A histidine just past the end of a helix was the landmark of this site on a bacterial STAS domain-containing protein, with a run of aspartates following close behind it. All structures and binding outcomes described here were computational estimates, and none was measured.

Target: MPVTSTVSANGKDITIKITGRFDFAVQNEFRDCYHGIDPDDGASFTIDMNKASYMDSSALGMLLMMREHLGGNSANITISNSSADISNILTVANFQSLFKIA

Starting antibody Fv: VH: EVQLVQSGAEVKKPGASVKVSCKASGYSLTQSSMHWVRQAPGQGLEWIGGIFRVRWKTKYRQKFQGRVTMTADTSTSTVYMELSSLRSEDTAVYYCARREFRVGVPNPIRALDVWGQGTLVTVSS VL: DVQVTQSPSSLSASVGDRVTITCRSSQSLEYIYGSNYLSWYLHKPGKAPQLLIYEASRRASGVPDRFSGSGSGTDFTLTISSLQPEDFATYYCMQIRKYPITFGQGTKVEIK

Here is the predicted structure of the unmutated complex.
């Protein structure tokens, strides 16, 4: 599965795992991981890039849509385990100012 | 089976308070937000407010701000709504209703999908 | 606040009739990926409201296929293709795009 999600036992933490290409082809699967969440819930999200091999500008747009849905500046989203190439893309786009990068 | 069961009818005098309970079964309170909606005689449905699953924050309709308090007790799977400084126009049937929490589905239900049976609160002098 | 207004406020109909109820919102209810945050409820005296349609056009589980919803943005329609005896009730539209949640004023469907 190229995009999967898990919810912690208490329902407060959601992890989205990206496997392979993170681009427009997985738009619906990625959206399905968060769009049912009320931003007022205050849930935390981790996007785990450990197995992600590729990311492009459409994926950056998808991340921005997720952030907007979850409350913009109040959204609690961490991007973790990025490769060097993906980290460079995030840094050039200044995503460290919008997301927690781990 | 998901169910919401509310406490029984109440008769109150003006100026008093009422606390209505809503017990959830078939799911965990952390799986949805809980909302309260009322219907006064001859009137439509009116949202009062909601309590949200992760931090138990509340949002109230402005006209109820300062008179309503919503709380949750996860150990008993029960949500409470307390309305104070009751007036005759607060006479209504009060419903709890949940908003579904879903991940990994293409079309999550963004609505109040399961409702309690309703609690009649009568405020009379 | 987002206002939603229903039309008509009441109607009389016979079993088998096609019934159409409209709901108009003061603001667009469309959000991410074209989702419309509008739902329809059936409400009978002494009973809890029952969800019929969510996201403008999706039937809730167990709702008969004679109920359908359509529309987007600010204009929405509930249609009952062939009215049954159990369908005489009051119908409400509801928006959840923005808090506070708001309901239409209701449409009472009565037996002719």
């Amino acid at each position: 599965m190229p995009v999967t999600s898990t919810v912690s036992a208490n329902g407060k933490d959601i992890t989205i795992k990206i496997t392979g290409r993170f681009d427009f082809a997985v738009q619906n699967e990625f959206r399905d991981c968060y769009h049912g969440i009320d931003p007022d819930d205050g849930a935390s999200f981790t996007i785990d890039m450990n197995k992600a091999s590729y990311m492009d500008s459409s994926a950056l747009g998808m991340l921005l849509m997720m952030r907007e849905h979850l409350g913009g500046n109040s959204a609690n989203i961490t991007i973790s385990n990025s490769s060097a190439d993906i980290s460079n893309i995030l840094t050039v786009a200044n995503f460290q100012s919008l997301f927690k990068i781990a | 089976e998901v169910q919401l069961v509310q406490s029984g009818a109440e008769v109150k005098k003006p100026g008093a308070s009422v606390k209505v309970s809503c017990k959830a079964s078939g799911y965990s309170l952390t799986q949805s937000s809980m909302h309260w909606v009322r219907q006064a005689p001859g009137q439509g449905l009116e949202w009062i407010g909601g309590i949200f699953r992760v931090r138990w924050k509340t949002k109230y309709r402005q006209k109820f701000q300062g008179r309503v308090t919503m709380t949750a007790d996860t150990s008993t799977s029960t949500v409470y709504m307390e309305l104070s400084s009751l007036r005759s126009e607060d006479t209504a049937v009060y419903y709890c209703a949940r908003r579904e929490f879903r991940v990994g589905v293409p079309n999550p239900i963004r609505a109040l999908d399961v409702w309690g049976q309703g609690t009649l609160v009568t405020v009379s002098s | 606040d987002v206002q939603v207004t229903q039309s008509p406020s009441s109607l009389s109909a016979s079993v088998g009739d096609r019934v159409t109820i409209t709901c108009r919102s003061s603001q667009s209810l469309e959000y991410i990926y074209g989702s419309n945050y509008l739902s329809w409820y059936l409400h009978k005296p002494g009973k809890a409201p029952q969800l019929l349609i969510y996201e403008a056009s999706r039937r809730a589980s167990g709702v008969p296929d004679r109920f359908s919803g359509s529309g987007s943005g600010t204009d929405f329609t509930l249609t009952i293709s062939s009215l049954q005896p159990e369908d005489f009730a009051t119908y409400y539209c509801m928006q959840i795009r923005k808090y506070p949640i708001t309901f239409g004023q209701g449409t009472k469907v009565e037996i002719k």

Binder residues carry H: or L: for the heavy or light chain, and target residues have no prefix. Numbering is sequential along each chain.

In the starting model, CDR-H3 hydrogen-bonded to that histidine, H35, and covered V7, I14 and I37. CDR-H2 faced D38, D40 and D41, while CDR-L1 lay against M65 and H69. This design was the first incumbent, and each mutant was built on and compared with the incumbent of the time.

The first mutant combined H:G104Q and H:P108L in CDR-H3. The glycine had shared a backbone hydrogen bond with D32, and the proline had rested on H35 and G36. The replacements were predicted to weaken binding greatly. No reliable pose emerged. The loop may have depended on glycine's flexibility or proline's rigidity for its shape.

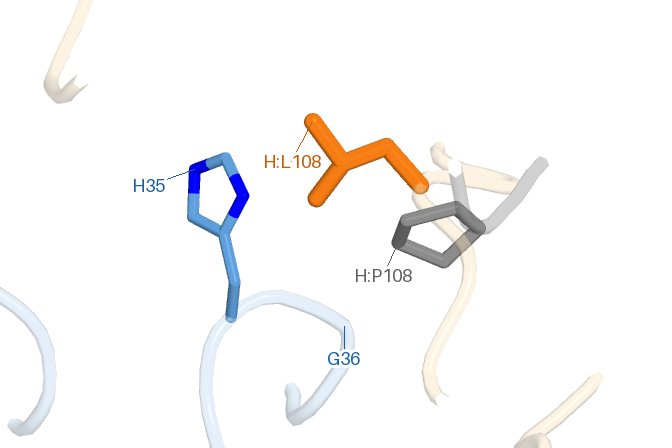
H:P108L is shown beside H35 and G36, with the old side chain gray, the new one orange and target residues blue. In every panel, a dashed line is a polar contact in that particular model; the text follows the consensus of the predictions, so the two can differ.

H:V105L and L:Y99I replaced a valine whose backbone had bonded to H35 and a CDR-L3 tyrosine that had hydrogen-bonded to D38. The modelled interface was plausibly less stable. The binder could not be placed with confidence, but isoleucine has no hydroxyl to offer D38, which may have contributed.

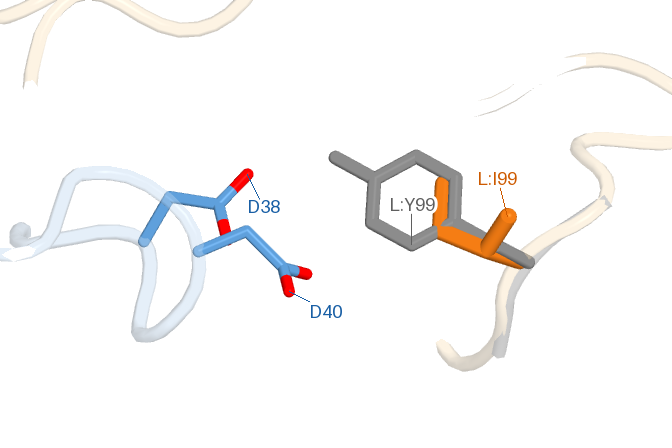
L:Y99I is laid onto the incumbent's pose near D38 and D40.

H:K59F and H:P106D changed the salt-bridge partner of D40 and a proline whose backbone had bonded to H35. Due to this pair, the predicted interaction was severely undermined. The pose was uncertain. Removing a positive charge and adding a negative one could have been costly against an acidic surface, though the two effects were not separated.

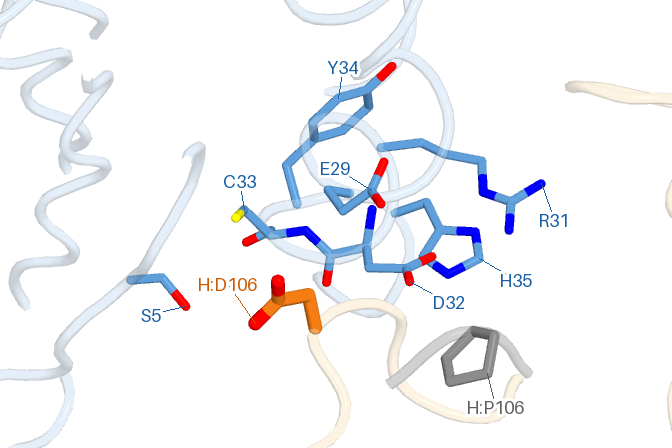
H:P106D is laid onto the incumbent's pose near R31, D32 and H35.

H:V54N, H:P106T and H:N107S came together. The valine had sat against K12 and D41 to A43, the proline's backbone had bonded to H35, and the asparagine had made no lasting contact. The replacements greatly weakened predicted binding. No dependable structure resulted, so the cost of burying a polar amide or loosening CDR-H3 remained conjecture.

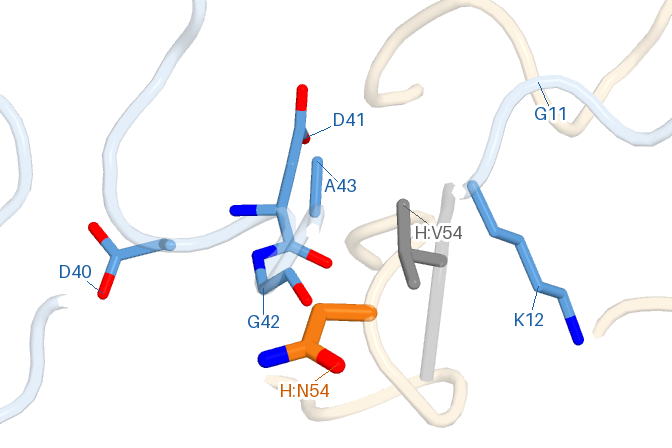
H:V54N is laid onto the incumbent's pose among K12, D41, G42 and A43.

In CDR-L1, L:I32Y and L:Y33F replaced an isoleucine touching M65 and H69 and a tyrosine touching Q27, R31 and M65. The computed interface was plausibly as stable as before, and the incumbent stayed. Of those contacts only Q27 was lost, suggesting that other bulky side chains could cover this helical surface.

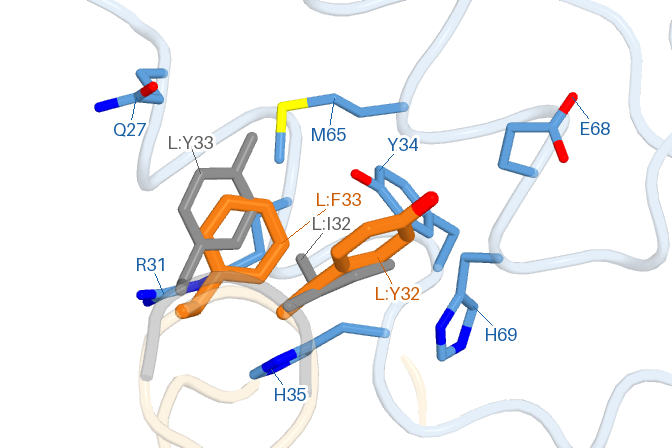
L:I32Y and L:Y33F appear with Q27, R31, M65 and H69.

L:I32D and L:Y33D put aspartates at the same positions, both of which had leaned on M65. With these charges, the predicted interaction was undermined. No pose was trustworthy, but short carboxylates would probably have made poor cover for a methionine.

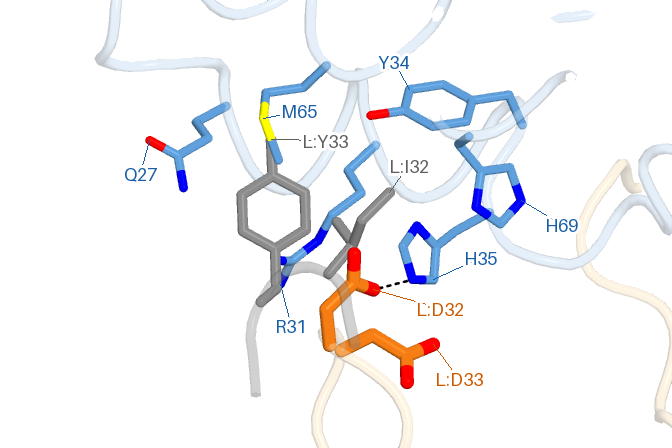
L:I32D and L:Y33D are drawn with R31, M65 and H69.

L:Y31D and L:S35D replaced a tyrosine lying on H69 and a serine with no regular partner. They strengthened predicted binding, and the mutant became the incumbent. L:D31 had no steady contact, and L:D35 only grazed H35. L:Y33 traded Q27 for Y34, while H:F52 left D38. CDR-L1 may have settled more favorably, but the contacts did not clearly explain the gain.

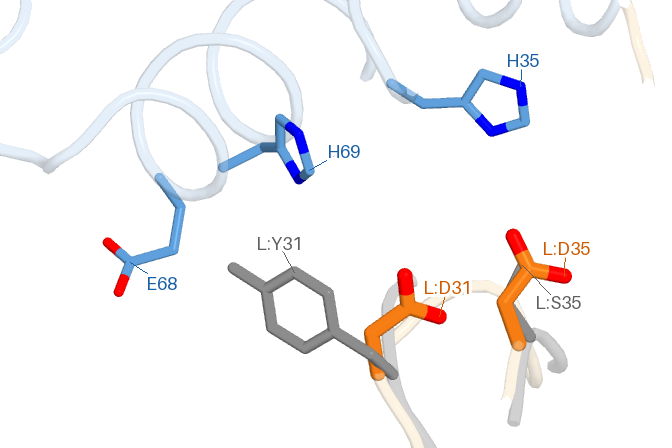
L:Y31D and L:S35D are shown near H35, E68 and H69.

L:I32L and L:Y37K altered the isoleucine on M65 and a tyrosine that had brushed H35 and H69. The modelled interface was plausibly less stable afterward. The leucine lay on E68 instead, the lysine found no partner, and H:R110 lost a hydrogen bond to H35. L:Y99 also left D40, although H:F52 regained D38. Looser packing around H35 was a possible cause.

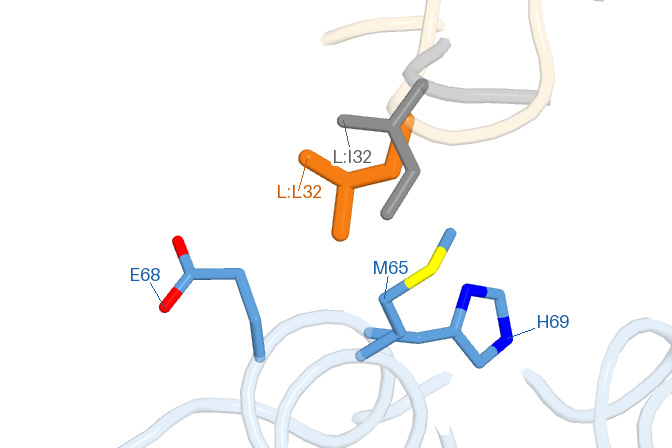
L:I32L appears beside M65, E68 and H69.

H:R55D and H:R110I removed two arginines, the first hydrogen-bonded to the backbone of G42 and the second to H35. Due to these replacements, the computed interaction was reinforced, and both were carried forward. H:D55 formed a salt bridge with K12, and H:I110 settled against G36. The new charge pair and nonpolar packing may together have outweighed the lost hydrogen bonds.

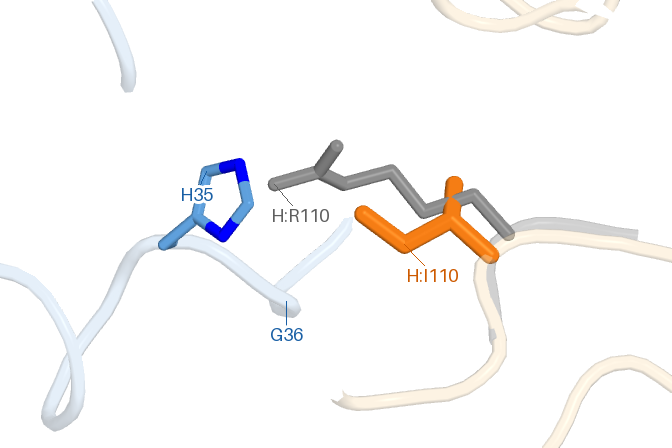
H:R110I is drawn with H35 and G36.

H:R99K, H:P108L and L:I32L changed an arginine salt-bridged to D38, the proline on G36 and the isoleucine on M65. They were predicted to weaken binding greatly. Each new residue kept its partner, although the lysine bridged to D38 without packing against it, and L:Y99 left D40. Such modest shifts hardly explained the drop. Both mutants containing H:P108L had fared badly, hinting that this proline shaped the loop.

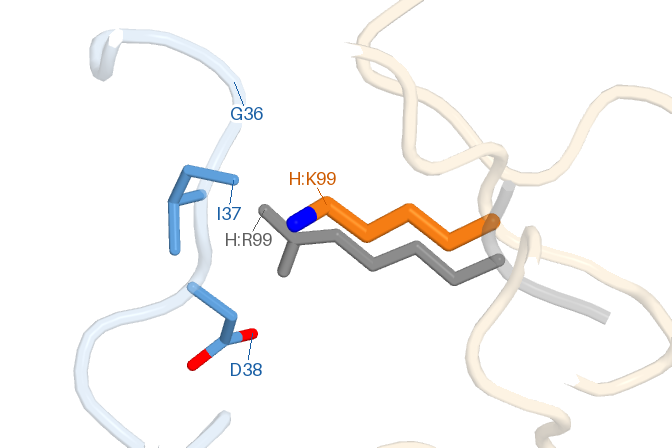
H:R99K is shown with G36, I37 and D38.

H:P106N and L:D31S replaced a proline that had skimmed R31 and D32 and an aspartate that had just reached H35. The predicted interface was plausibly less stable. The asparagine kept the same faint contacts, the serine had no steady one, and H:P108 gained H35. These contacts left the decline unexplained.

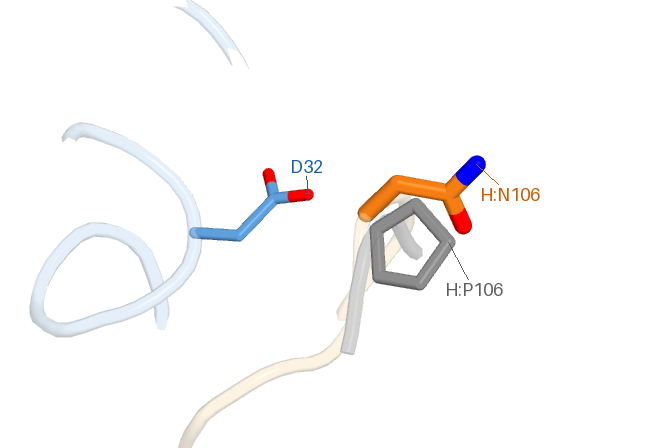
H:P106N appears next to D32.

H:V54Y and H:F101R replaced the valine against K12, D41 and G42 and the phenylalanine on V7, I14 and I37. With this pair, the modelled interaction was severely undermined. No credible pose was found. Tyrosine may have crowded the turn around G42, or arginine's charge may have been unwelcome on the hydrophobic patch.

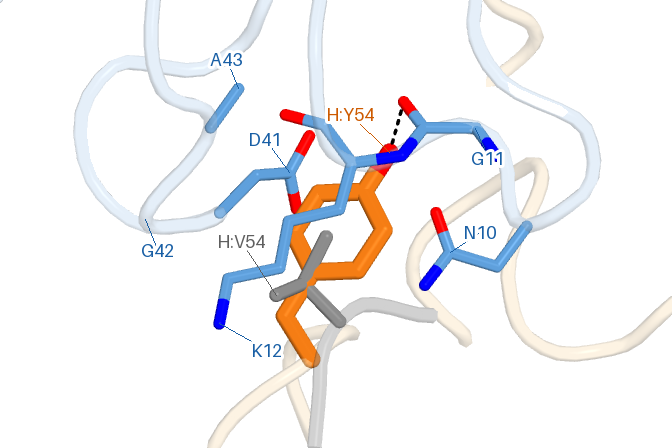
H:V54Y is drawn among K12, D41, G42 and A43.

L:Y33K and L:E55D changed a tyrosine that had covered R31, Y34 and M65, with a hydrogen bond to Y34, and a glutamate at the edge of H35. The replacements weakened predicted binding. Lysine kept R31 and M65 but lost Y34, and the shorter aspartate made no lasting contact. Losing the ring and placing a positive charge beside R31 could both have hurt.

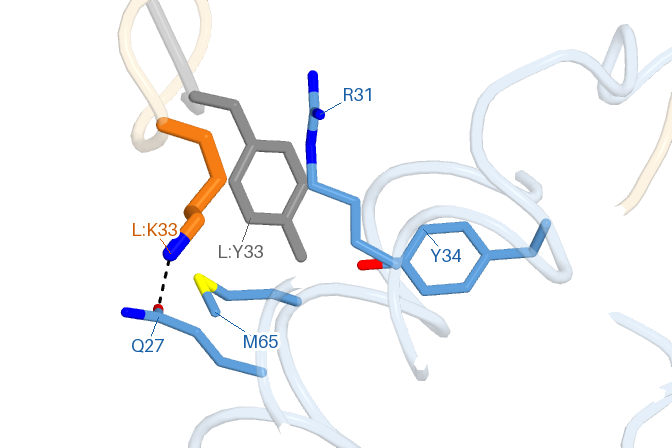
L:Y33K is shown with Q27, R31, Y34 and M65.

H:G104L, H:P106T and L:Y33E replaced the glycine bonded to D32, the proline skimming R31 and D32, and that same tyrosine. The computed interface was plausibly less stable. Yet leucine kept the backbone bond and reached S5, threonine bonded to D32, and glutamate formed a salt bridge with R31. L:I32 did lose M65, and loop strain or the cost of burying polar groups may have exceeded the gains.

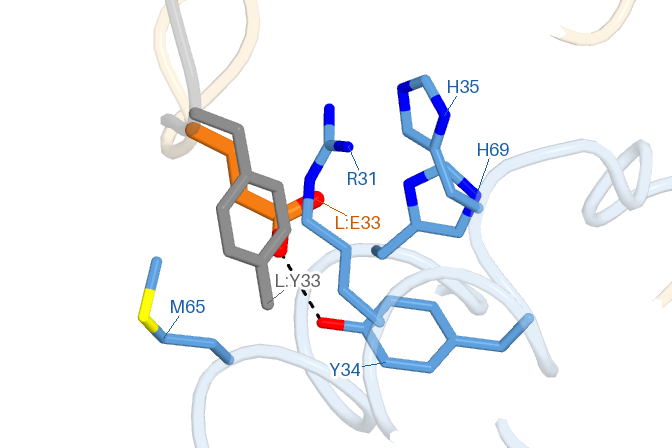
L:Y33E appears with R31, Y34 and M65.

H:F101M, H:P106D and L:D31N changed the phenylalanine on V7, I14 and I37, the proline near R31 and D32, and the aspartate grazing H35. Due to this combination, the predicted interaction was reinforced, giving a new incumbent. Methionine lay against D38 and D41, while the other two touched the target only lightly. H:T30 gained a hydrogen bond to the A9 backbone and contact with N10, H:R53 closed on G11, and H:F52 left D40. The heavy chain may have seated better against the target's A9 to G11 loop.

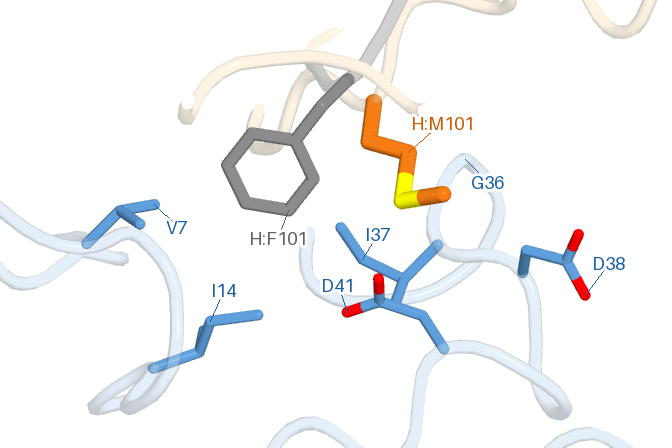
H:F101M is drawn with V7, I14, I37, D38 and D41.

H:D106R and L:D35Q replaced an aspartate just within reach of D32 and another hydrogen-bonded to H35. They were predicted to strengthen binding, and both were kept. Arginine lay along N28 and D32, formed a salt bridge with D32 and bonded to H35 through its backbone, whereas glutamine only brushed H35. Turning repulsion into attraction at D32 was a likely reason, though it was not tested alone.

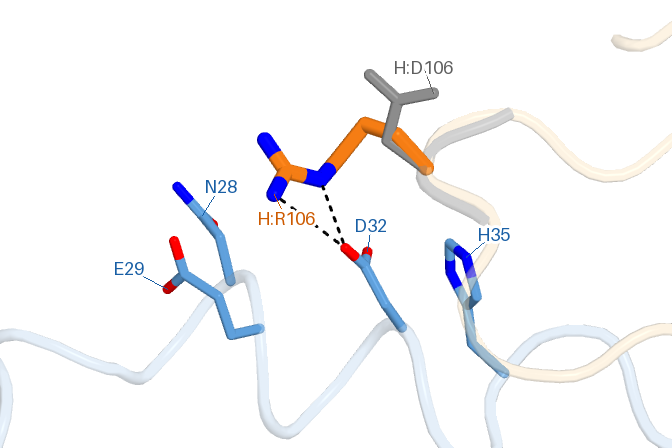
H:D106R is shown with N28, E29, D32 and H35.

H:V103A and L:Y33F trimmed a valine nestled among S5, V7, I14, C33 and I37, and the tyrosine that had covered R31, M65 and H69 and bonded to Y34. The modelled interface was plausibly as stable as before, so the incumbent stood. Alanine scarcely reached the patch, and H:M101 lost I37. Phenylalanine's packing on Y34 and a new backbone bond from H:V105 to D32 may have compensated.

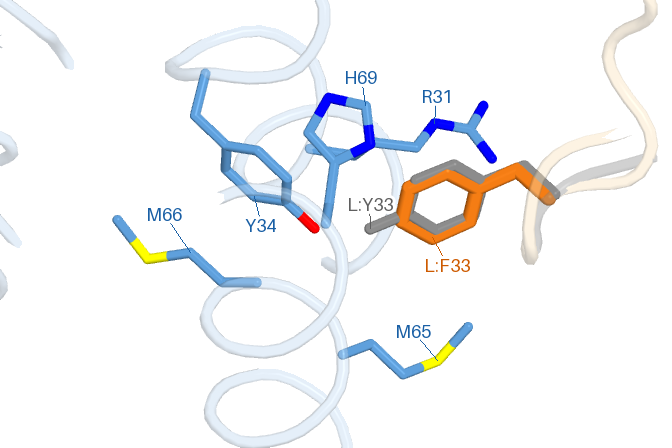
L:Y33F appears among R31, Y34, M65 and H69.

The best design overall carried H:R55D, H:F101M, H:P106R, H:R110I, L:Y31N and L:S35Q. It was predicted to bind far better than the start, with a confidently modelled interface.

Its sequence: VH: EVQLVQSGAEVKKPGASVKVSCKASGYSLTQSSMHWVRQAPGQGLEWIGGIFRVDWKTKYRQKFQGRVTMTADTSTSTVYMELSSLRSEDTAVYYCARREMRVGVRNPIIALDVWGQGTLVTVSS VL: DVQVTQSPSSLSASVGDRVTITCRSSQSLENIYGQNYLSWYLHKPGKAPQLLIYEASRRASGVPDRFSGSGSGTDFTLTISSLQPEDFATYYCMQIRKYPITFGQGTKVEIK

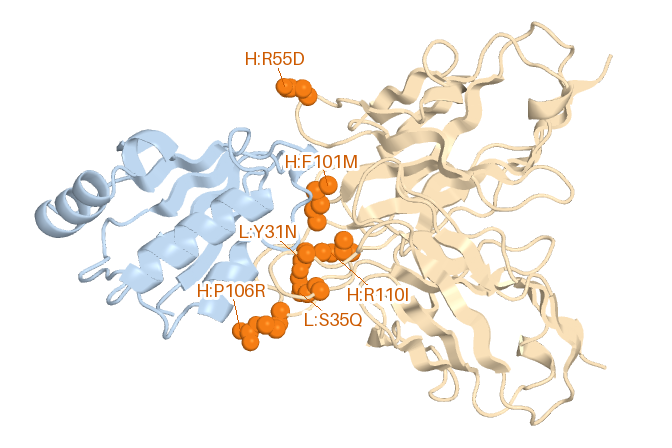
The whole final complex shows the target in pale blue, the binder in pale orange and the side chains that differ from the start as orange spheres.

The predictions favored a binder that met the target's aspartates with complementary groups: H:R106 at D32, H:R99 and the L:Y99 hydroxyl at D38, H:K59 at D40 and H:R53 at D41. Positive charge was not wanted everywhere, since aspartate at H:55 with isoleucine at H:110 outperformed the arginines. CDR-H3 held D32 and H35 through its backbone and did best with H:G104 and H:P108 intact. For packing, the models favored a compact valine at H:54, methionine at H:101, a small nonpolar residue at H:103, and a bulky uncharged residue at L:32 beside an aromatic at L:33, both over M65.

Because replacements always came in groups, each of these preferences was an inference. Within that limit, the predictions argued against charges at L:32, L:33 or H:101, asparagine or tyrosine at H:54, larger residues at H:104 or H:108, and stripping D38 or D40 of their polar partners.